Mutating a nanobody against a damage-inducible protein

The target was a damage-inducible protein from Actinomycetes, possibly a single domain of it: MEARELVAALVRRGQTVATAESLTAGLVCATLTEVPGSSAAVRGGLVVYATDLKRTLAGVDADLLAEHGAVHPEVAAQLARGARERCGADWGLGLTGVAGPDPQDGVAPGTVHLAVAGEGVLGARTLRMSGDRGAVRRASVTAALNLLGEQLA

The starting binder was a nanobody, numbered sequentially like the target: QVQLQESGGGLVQAGGSLRLSCAKSGRTDDSLITGWFRQAPGKEREFVAAIITVLNKTNYADSVKGRFTILRDKGMNTAYLQMNSLEPEDTAVYYCAASNFIRETGFEPDFWGQGTQVTVSS

Modelled complex:
């Protein structure tokens, strides 16, 4: 679902979204806010690039981060919940992964964990992509919007 | 589009064992939850087992607890149902199922396989 369509769907439902982004560094939020009228649907977001900020800003469990590192599907799920709670939104999107070119925490470049959290629902996907750093980041944005879009359809 | 294919069904004597496999075609991503349902003749389709693949957490119907085990192959898009101590009441068509979402209403699959027959003789 394109950003314009997603924002329109949220506005029609009277609902809002927020993001917690690591590898995409705010690109999901930036993409959504390019849509005119997006202030009615987008609460904002957290850029939690450093691992400790995932805990302090988004509320990701410290033991989870210590045991599994930042690139893990449960971290994405907790980021999505954290975005929802901390920003006071109906929906939260969480993203963590390895854009490359180097691996991180033993995880290959192109691995990205996505999650969407809402009332009574959690959605998630894990992507294994090829391409350079920019391609991985852009594809992650598209996939995050699609995951939320499946929920609003 | 994700497609699911079951295999490993067949005829087995009561007390025997069987392992079902579910292969996912179009391996572009991992589903959040994969599971098994079954449908006996004249009955409604019923839940058997599920695994939340990213958390490696399992759930089972009471009728199969301790006898059935759901497993997943690392690095492959394949799930298994190990069925031990089979009873004639386990006779059914077994379906693999998957979803990208967990809802408070439970496991509601978005994708279904074609089914594989399991027949348990006395």
């Amino acid at each position: 679902m394109e950003a314009r369509e997603l924002v329109a769907a949220l506005v029609r439902r009277g609902q809002t979204v927020a993001t917690a982004e690591s590898l995409t560094a705010g690109l999901v939020c930036a993409t959504l806010t390019e849509v005119p009228g997006s202030s009615a649907a987008v609460r904002g977001g957290l850029v939690v690039y450093a691992t400790d900020l995932k805990r302090t800003l988004a509320g990701v469990d410290a033991d989870l981060l210590a045991e599994h590192g930042a690139v893990h599907p449960e971290v994405a799920a907790q980021l999505a919940r954290g975005a929802r709670e901390r920003c006071g939104a109906d929906w939260g999107l969480g993203l963590t992964g390895v854009a490359g070119p180097d691996p991180q925490d033993g995880v290959a470049p192109g691995t990205v964990h996505l999650a969407v959290a809402g009332e009574g629902v959690l959605g998630a996907r894990t992507l294994r992509m090829s391409g350079d750093r920019g391609a991985v980041r852009r594809a992650s944005v598209t996939a995050a919007l699609n995951l939320l879009g499946e929920q609003l359809a | 589009q994700v497609q699911l294919q079951e295999s490993g069904g067949g005829l087995v004597q009561a007390g025997g064992s069987l392992r079902l496999s579910c292969a996912k075609s179009g391996r572009t991503d991992d589903s959040l939850i994969t599971g098994w349902f079954r449908q006996a003749p004249g009955k409604e389709r019923e839940f058997v087992a599920a695994i939340i693949t990213v958390l490696n957490k399992t759930n089972y119907a009471d009728s199969v607890k301790g006898r059935f085990t759901i497993l997943r192959d690392k690095g492959m898009n394949t799930a298994y149902l190990q069925m031990n101590s089979l009873e004639p009441e386990d006779t059914a068509v077994y379906y693999c199922a998957a979803s990208n979402f967990i809802r408070e209403t439970g496991f509601e699959p978005d994708f279904w396989g074609q089914g594989t027959q399991v027949t348990v003789s006395s």

All structures and outcomes here were predicted by a model, not measured in experiments.

1. The first design changed binder leucine 55 to phenylalanine, in CDR2. Its predicted affinity came out ahead of the starting nanobody's. Leucine had only grazed the target's Glu74, whereas the ring packed against both that helical residue and Leu122 on a strand, probably burying more nonpolar surface. This design became the incumbent, the best so far and the basis for further mutation.

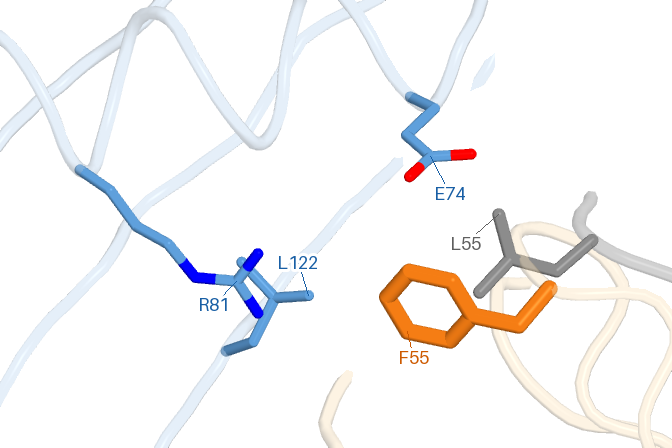
Leucine 55 to phenylalanine, with the old side chain gray, the new one orange, and target Glu74, Arg81 and Leu122 blue. In every panel, a dashed line is a polar contact in that particular model; the text follows the consensus of the predictions, so the two can differ.

2. Two CDR1 mutations followed: aspartate 30 to serine and leucine 32 to tryptophan. Predicted binding deteriorated sharply. Asp30 had made a backbone hydrogen bond to target Thr126, and Leu32 had rested on Gly123 and Ala124, but the variant could not be placed reliably. Tryptophan may have been too bulky there, although neither mutation was tested alone.

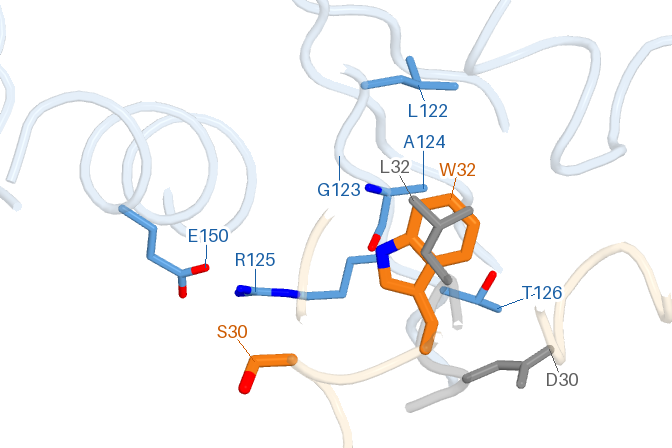
Aspartate 30 to serine and leucine 32 to tryptophan, near target Gly123, Ala124 and Thr126.

3. Changing phenylalanine 55 to glycine and, in CDR3, phenylalanine 101 to isoleucine seemed to hurt predicted binding badly. Phe101 had nestled among the target's strand residues Val116, Val121 and Gly123 and helical residues Leu147, Glu150 and Gln151. No credible complex emerged, plausibly because both rings and their packing were removed at once.

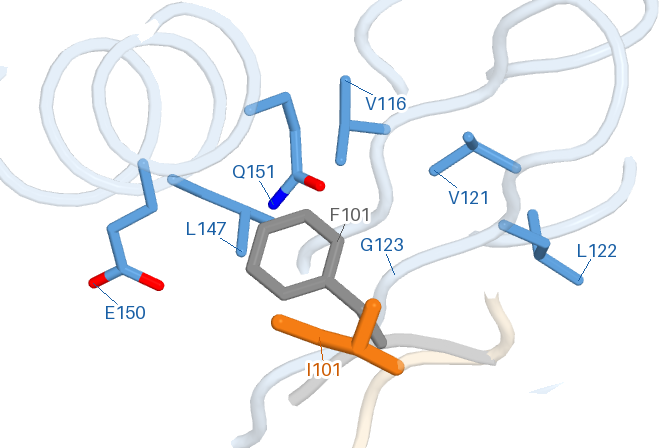
Phenylalanine 101 to isoleucine, among target Val116, Val121, Gly123, Leu147, Glu150 and Gln151.

4. With threonine 28 to aspartate in CDR1 and arginine 103 to phenylalanine in CDR3, predicted affinity surpassed the incumbent's. Asp28 merely brushed target Thr126, where threonine had made no lasting contact. Phe103 kept arginine's packing on Val121 and replaced its hydrogen bond to Gln151 with packing, while binder Ile102 settled onto Leu122. Better nonpolar contact was a plausible cause, though the mutations were not separated. Both were carried forward.

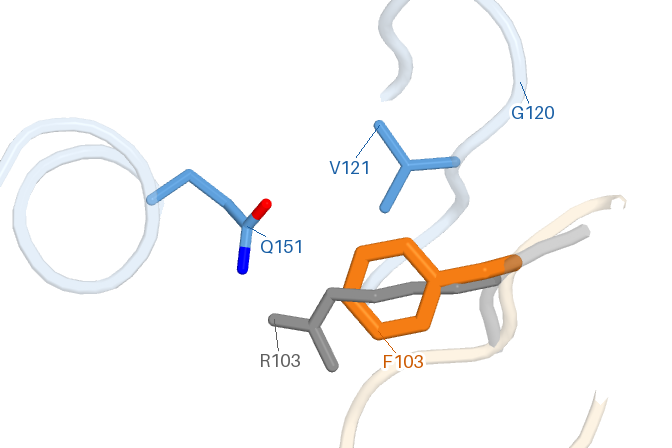
Arginine 103 to phenylalanine, beside target Gly120, Val121 and Gln151.

5. For valine 54 to isoleucine in CDR2 with asparagine 100 to aspartate in CDR3, the takeaway was improved predicted binding. Asp100 retained the backbone hydrogen bond to target Ala124 and turned simple packing on Arg125 into a salt bridge. Ile54 kept valine's contact with Pro73 but not Glu74. Elsewhere, binder Asp30 lost its salt bridge to Arg128, and Phe101 its contact with Val121. The new charge pair may have outweighed these losses, but the gain belonged to both mutations, which entered the incumbent together.

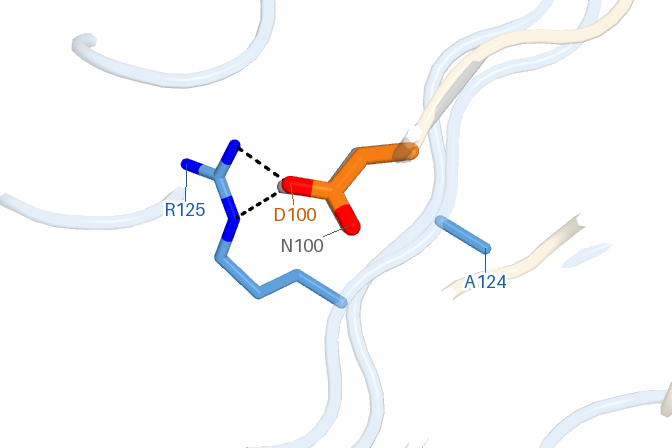
Asparagine 100 to aspartate, beside target Ala124 and Arg125.

6. Changing aspartate 30 to histidine and phenylalanine 55 to leucine appeared to weaken predicted binding. His30 only skimmed target Ala124 and Arg125, where aspartate had lacked a stable partner. Leu55 still met Glu74 but no longer reached Leu122, a likely source of the decline.

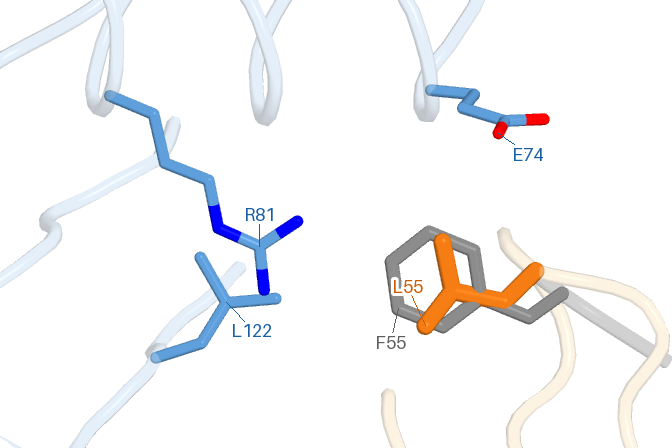
Phenylalanine 55 to leucine, near target Glu74, Arg81 and Leu122.

7. The design combining phenylalanine 55 to leucine with isoleucine 102 to tyrosine fell behind the incumbent in predicted affinity. Tyr102 preserved the backbone hydrogen bond to target Leu122, but neither new side chain packed on that leucine as the old ones had. Uncovering this nonpolar residue was presumably costly.

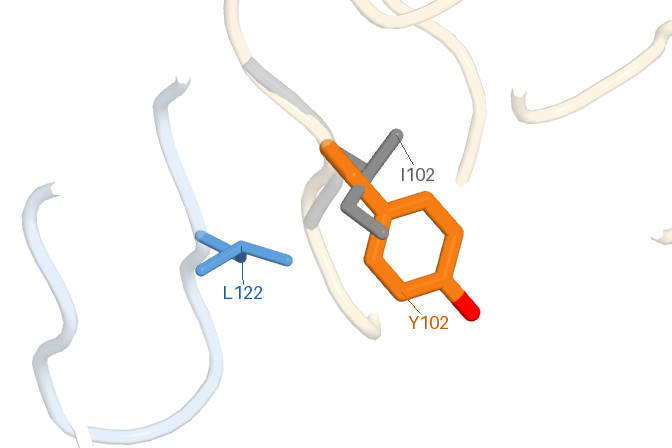
Isoleucine 102 to tyrosine, beside target Leu122.

8. After aspartate 100 to glutamate and phenylalanine 103 to serine, predicted binding deteriorated greatly. The variant had no dependable placement. Glutamate kept the charge but may have been too long for the pairing with target Arg125, while serine offered little to cover Val121 and Gln151. Either could have been responsible.

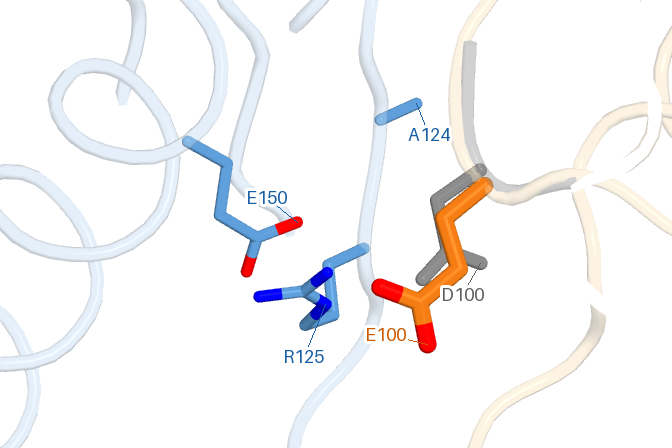
Aspartate 100 to glutamate, overlaid on the incumbent's pose near target Ala124, Arg125 and Glu150.

9. Changing phenylalanine 55 to threonine and phenylalanine 103 to tryptophan seemed to do substantial harm to predicted binding. Trp103 still lay against target Val121 and Gln151, and binder Phe101 regained Val121. However, the small, polar Thr55 made no consistent contact, and Ile102 stopped packing on Leu122. Those losses offered the likelier explanation, without clearing tryptophan.

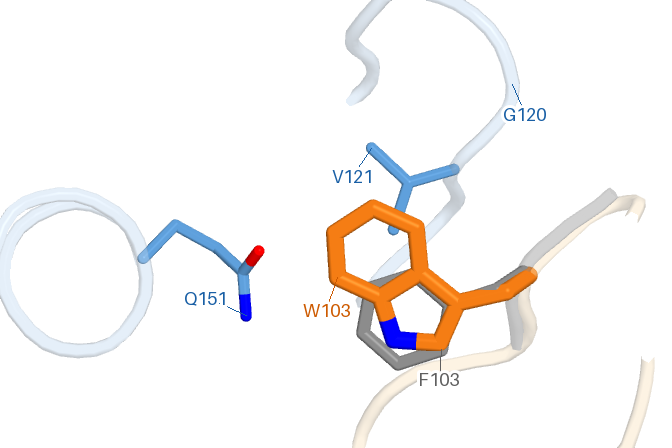
Phenylalanine 103 to tryptophan, beside target Gly120, Val121 and Gln151.

10. With phenylalanine 55 to leucine alone, predicted affinity came out behind the incumbent's. Leucine lost target Leu122 and scarcely reached Glu74. Binder Asp29 gained packing on Arg125 and Asp30 recovered its salt bridge to Arg128, but these did not compensate. This isolated the value of the ring, as the first design had.

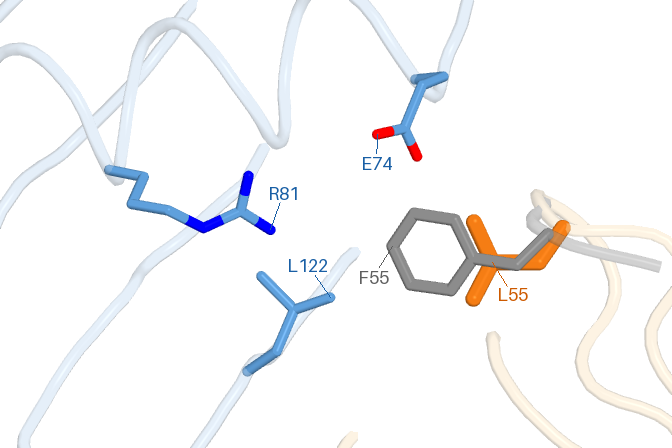
Phenylalanine 55 to leucine as a single mutation, near target Glu74, Arg81 and Leu122.

11. The result for isoleucine 102 to threonine was a steep drop in predicted binding. Isoleucine had both packed on target Leu122 and hydrogen-bonded to its backbone, whereas the variant found no convincing pose. Threonine is similarly branched but smaller and polar, which suggested that nonpolar packing supported the backbone pairing.

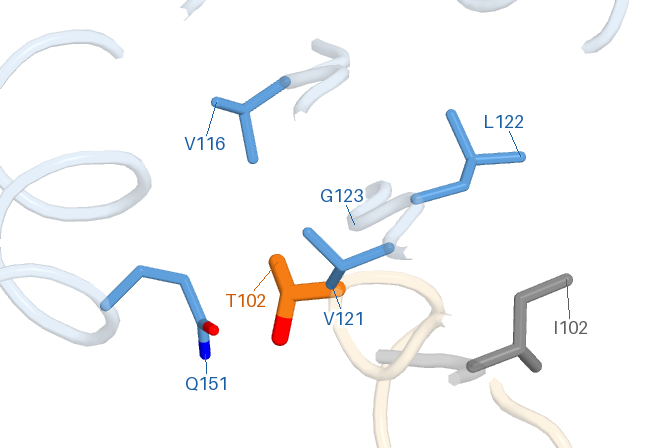
Isoleucine 102 to threonine, overlaid on the incumbent's pose near target Val121, Leu122 and Gly123.

12. Changing glutamate 104 to serine, in CDR3, seemed to hurt predicted binding severely. Serine kept both the backbone hydrogen bond and the packing with Gly120, in a target loop. Only the packing of binder Ile102 on Leu122 disappeared, so the contacts did not readily explain so large a decline.

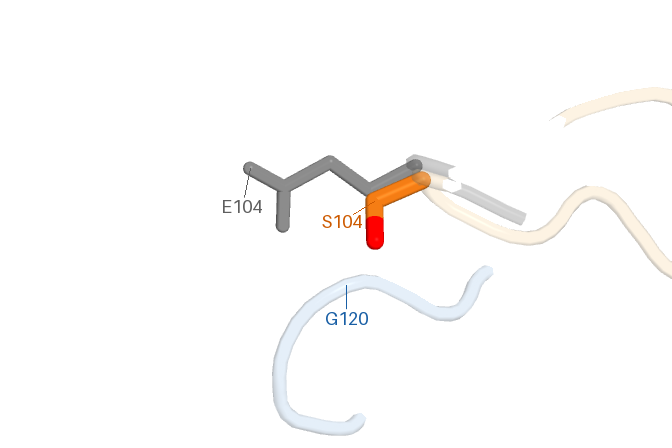
Glutamate 104 to serine, beside target Gly120.

13. The design with phenylalanine 55 to aspartate and aspartate 100 to glutamine trailed the incumbent by a wide margin in predicted affinity. Its position on the target was uncertain. Aspartate would replace a ring with a negative charge beside target Glu74, and neutral glutamine could not form the salt bridge to Arg125. Both may have contributed.

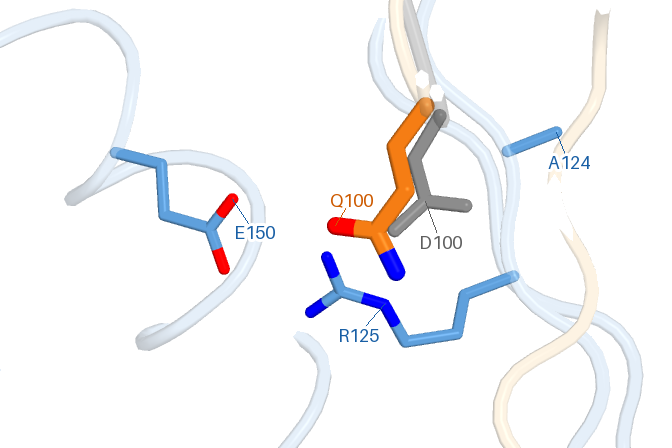
Aspartate 100 to glutamine, overlaid on the incumbent's pose near target Ala124, Arg125 and Glu150.

14. With aspartate 29 to asparagine and leucine 32 to proline, predicted binding held roughly steady. Asn29 traded packing on target Thr126 for glancing contacts from Arg125 to Leu127. Pro32 kept Ala124 but gave up Leu122 and Gly123, and binder Ile102 also stopped packing on Leu122. New packing of Asp100 on Arg125 and Phe101 on Val121 may have offset this. The incumbent was retained.

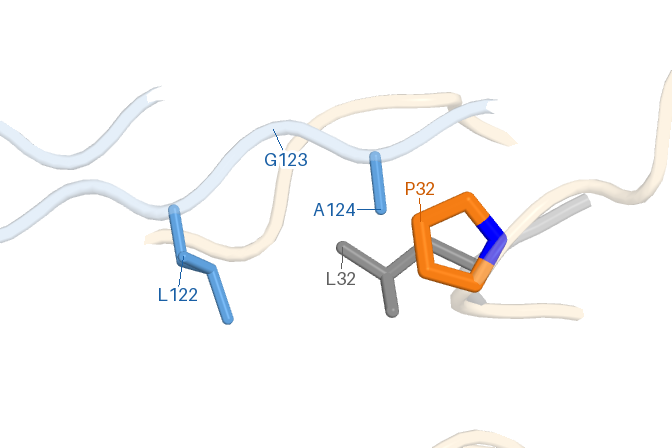
Leucine 32 to proline, beside target Leu122, Gly123 and Ala124.

15. Changing leucine 32 to histidine and isoleucine 54 to methionine appeared to reduce predicted binding. His32 exchanged target Leu122 and Gly123 for Pro73 and Arg125, kept Ala124, and hydrogen-bonded to Thr126. Met54 added Ala124 to its Pro73 contact, and binder Asp29 and Asp30 also gained contacts, while Ile102 lost its packing on Leu122. The additions brought no advantage, perhaps because burying histidine's polar ring carried a cost.

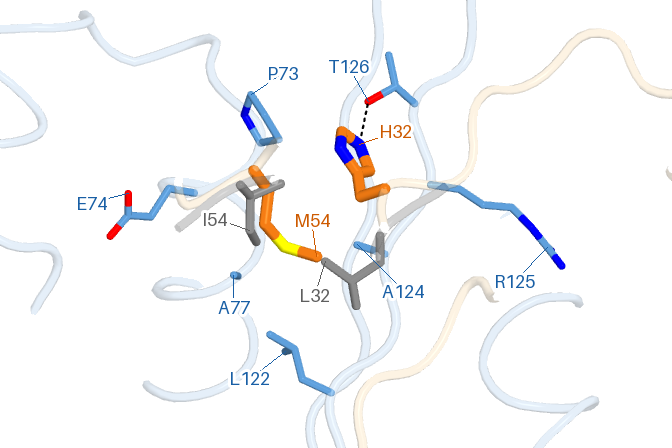
Leucine 32 to histidine and isoleucine 54 to methionine, near target Pro73, Leu122, Ala124 and Thr126.

16. With aspartate 100 to tryptophan, predicted affinity came out far behind the incumbent's. The backbone hydrogen bond to target Ala124 and the salt bridge to Arg125 gave way to faint contact with Gly123 and Arg125. The nanobody shifted: Ser31 and Ile54 found new contacts around Ala124, but Leu32 left the strand. The bulky ring apparently could not fit in aspartate's place.

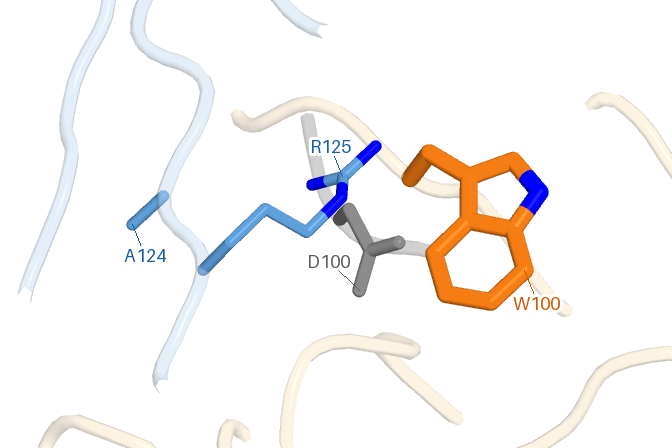
Aspartate 100 to tryptophan, beside target Ala124 and Arg125.

The fifth design remained the best overall, with predicted binding far better than the start's and a moderately confident interface. It carried threonine 28 to aspartate, valine 54 to isoleucine, leucine 55 to phenylalanine, asparagine 100 to aspartate and arginine 103 to phenylalanine.

Its sequence was: QVQLQESGGGLVQAGGSLRLSCAKSGRDDDSLITGWFRQAPGKEREFVAAIITIFNKTNYADSVKGRFTILRDKGMNTAYLQMNSLEPEDTAVYYCAASDFIFETGFEPDFWGQGTQVTVSS

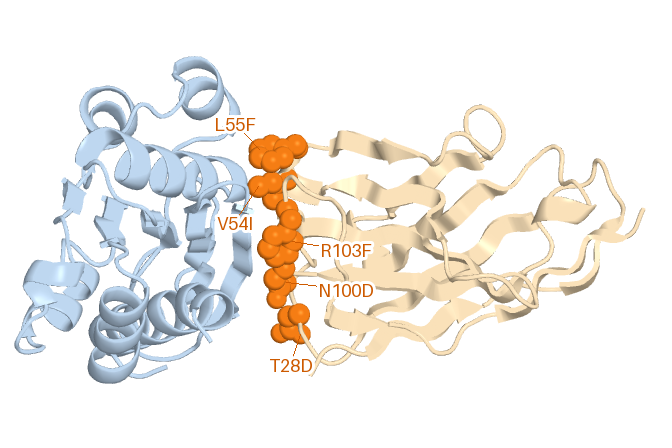
The final complex, with the target pale blue, the binder pale orange and the mutated side chains as orange spheres.

The predictions favored a binder whose CDR3 backbone paired with target Gly120, Leu122 and Ala124. Along that stretch, they favored a short acidic residue at binder position 100 facing Arg125, nonpolar isoleucine at 102, and glutamate over serine at 104. Phenylalanine suited 101, between the target's strands and helix, and 103, against Val121 and Gln151, although neither position was tested alone. In CDR2, an aromatic ring at 55 bridging Glu74 and Leu122 was the best-supported gain, with isoleucine at 54 resting on Pro73.

The predictions disfavored smaller or polar residues at 55, threonine at 102 and bulk at 100. CDR1 tolerated asparagine at 29 with proline at 32, but designs with tryptophan or histidine at 32 fared worse, and extra contacts from this loop did not ensure stronger predicted binding.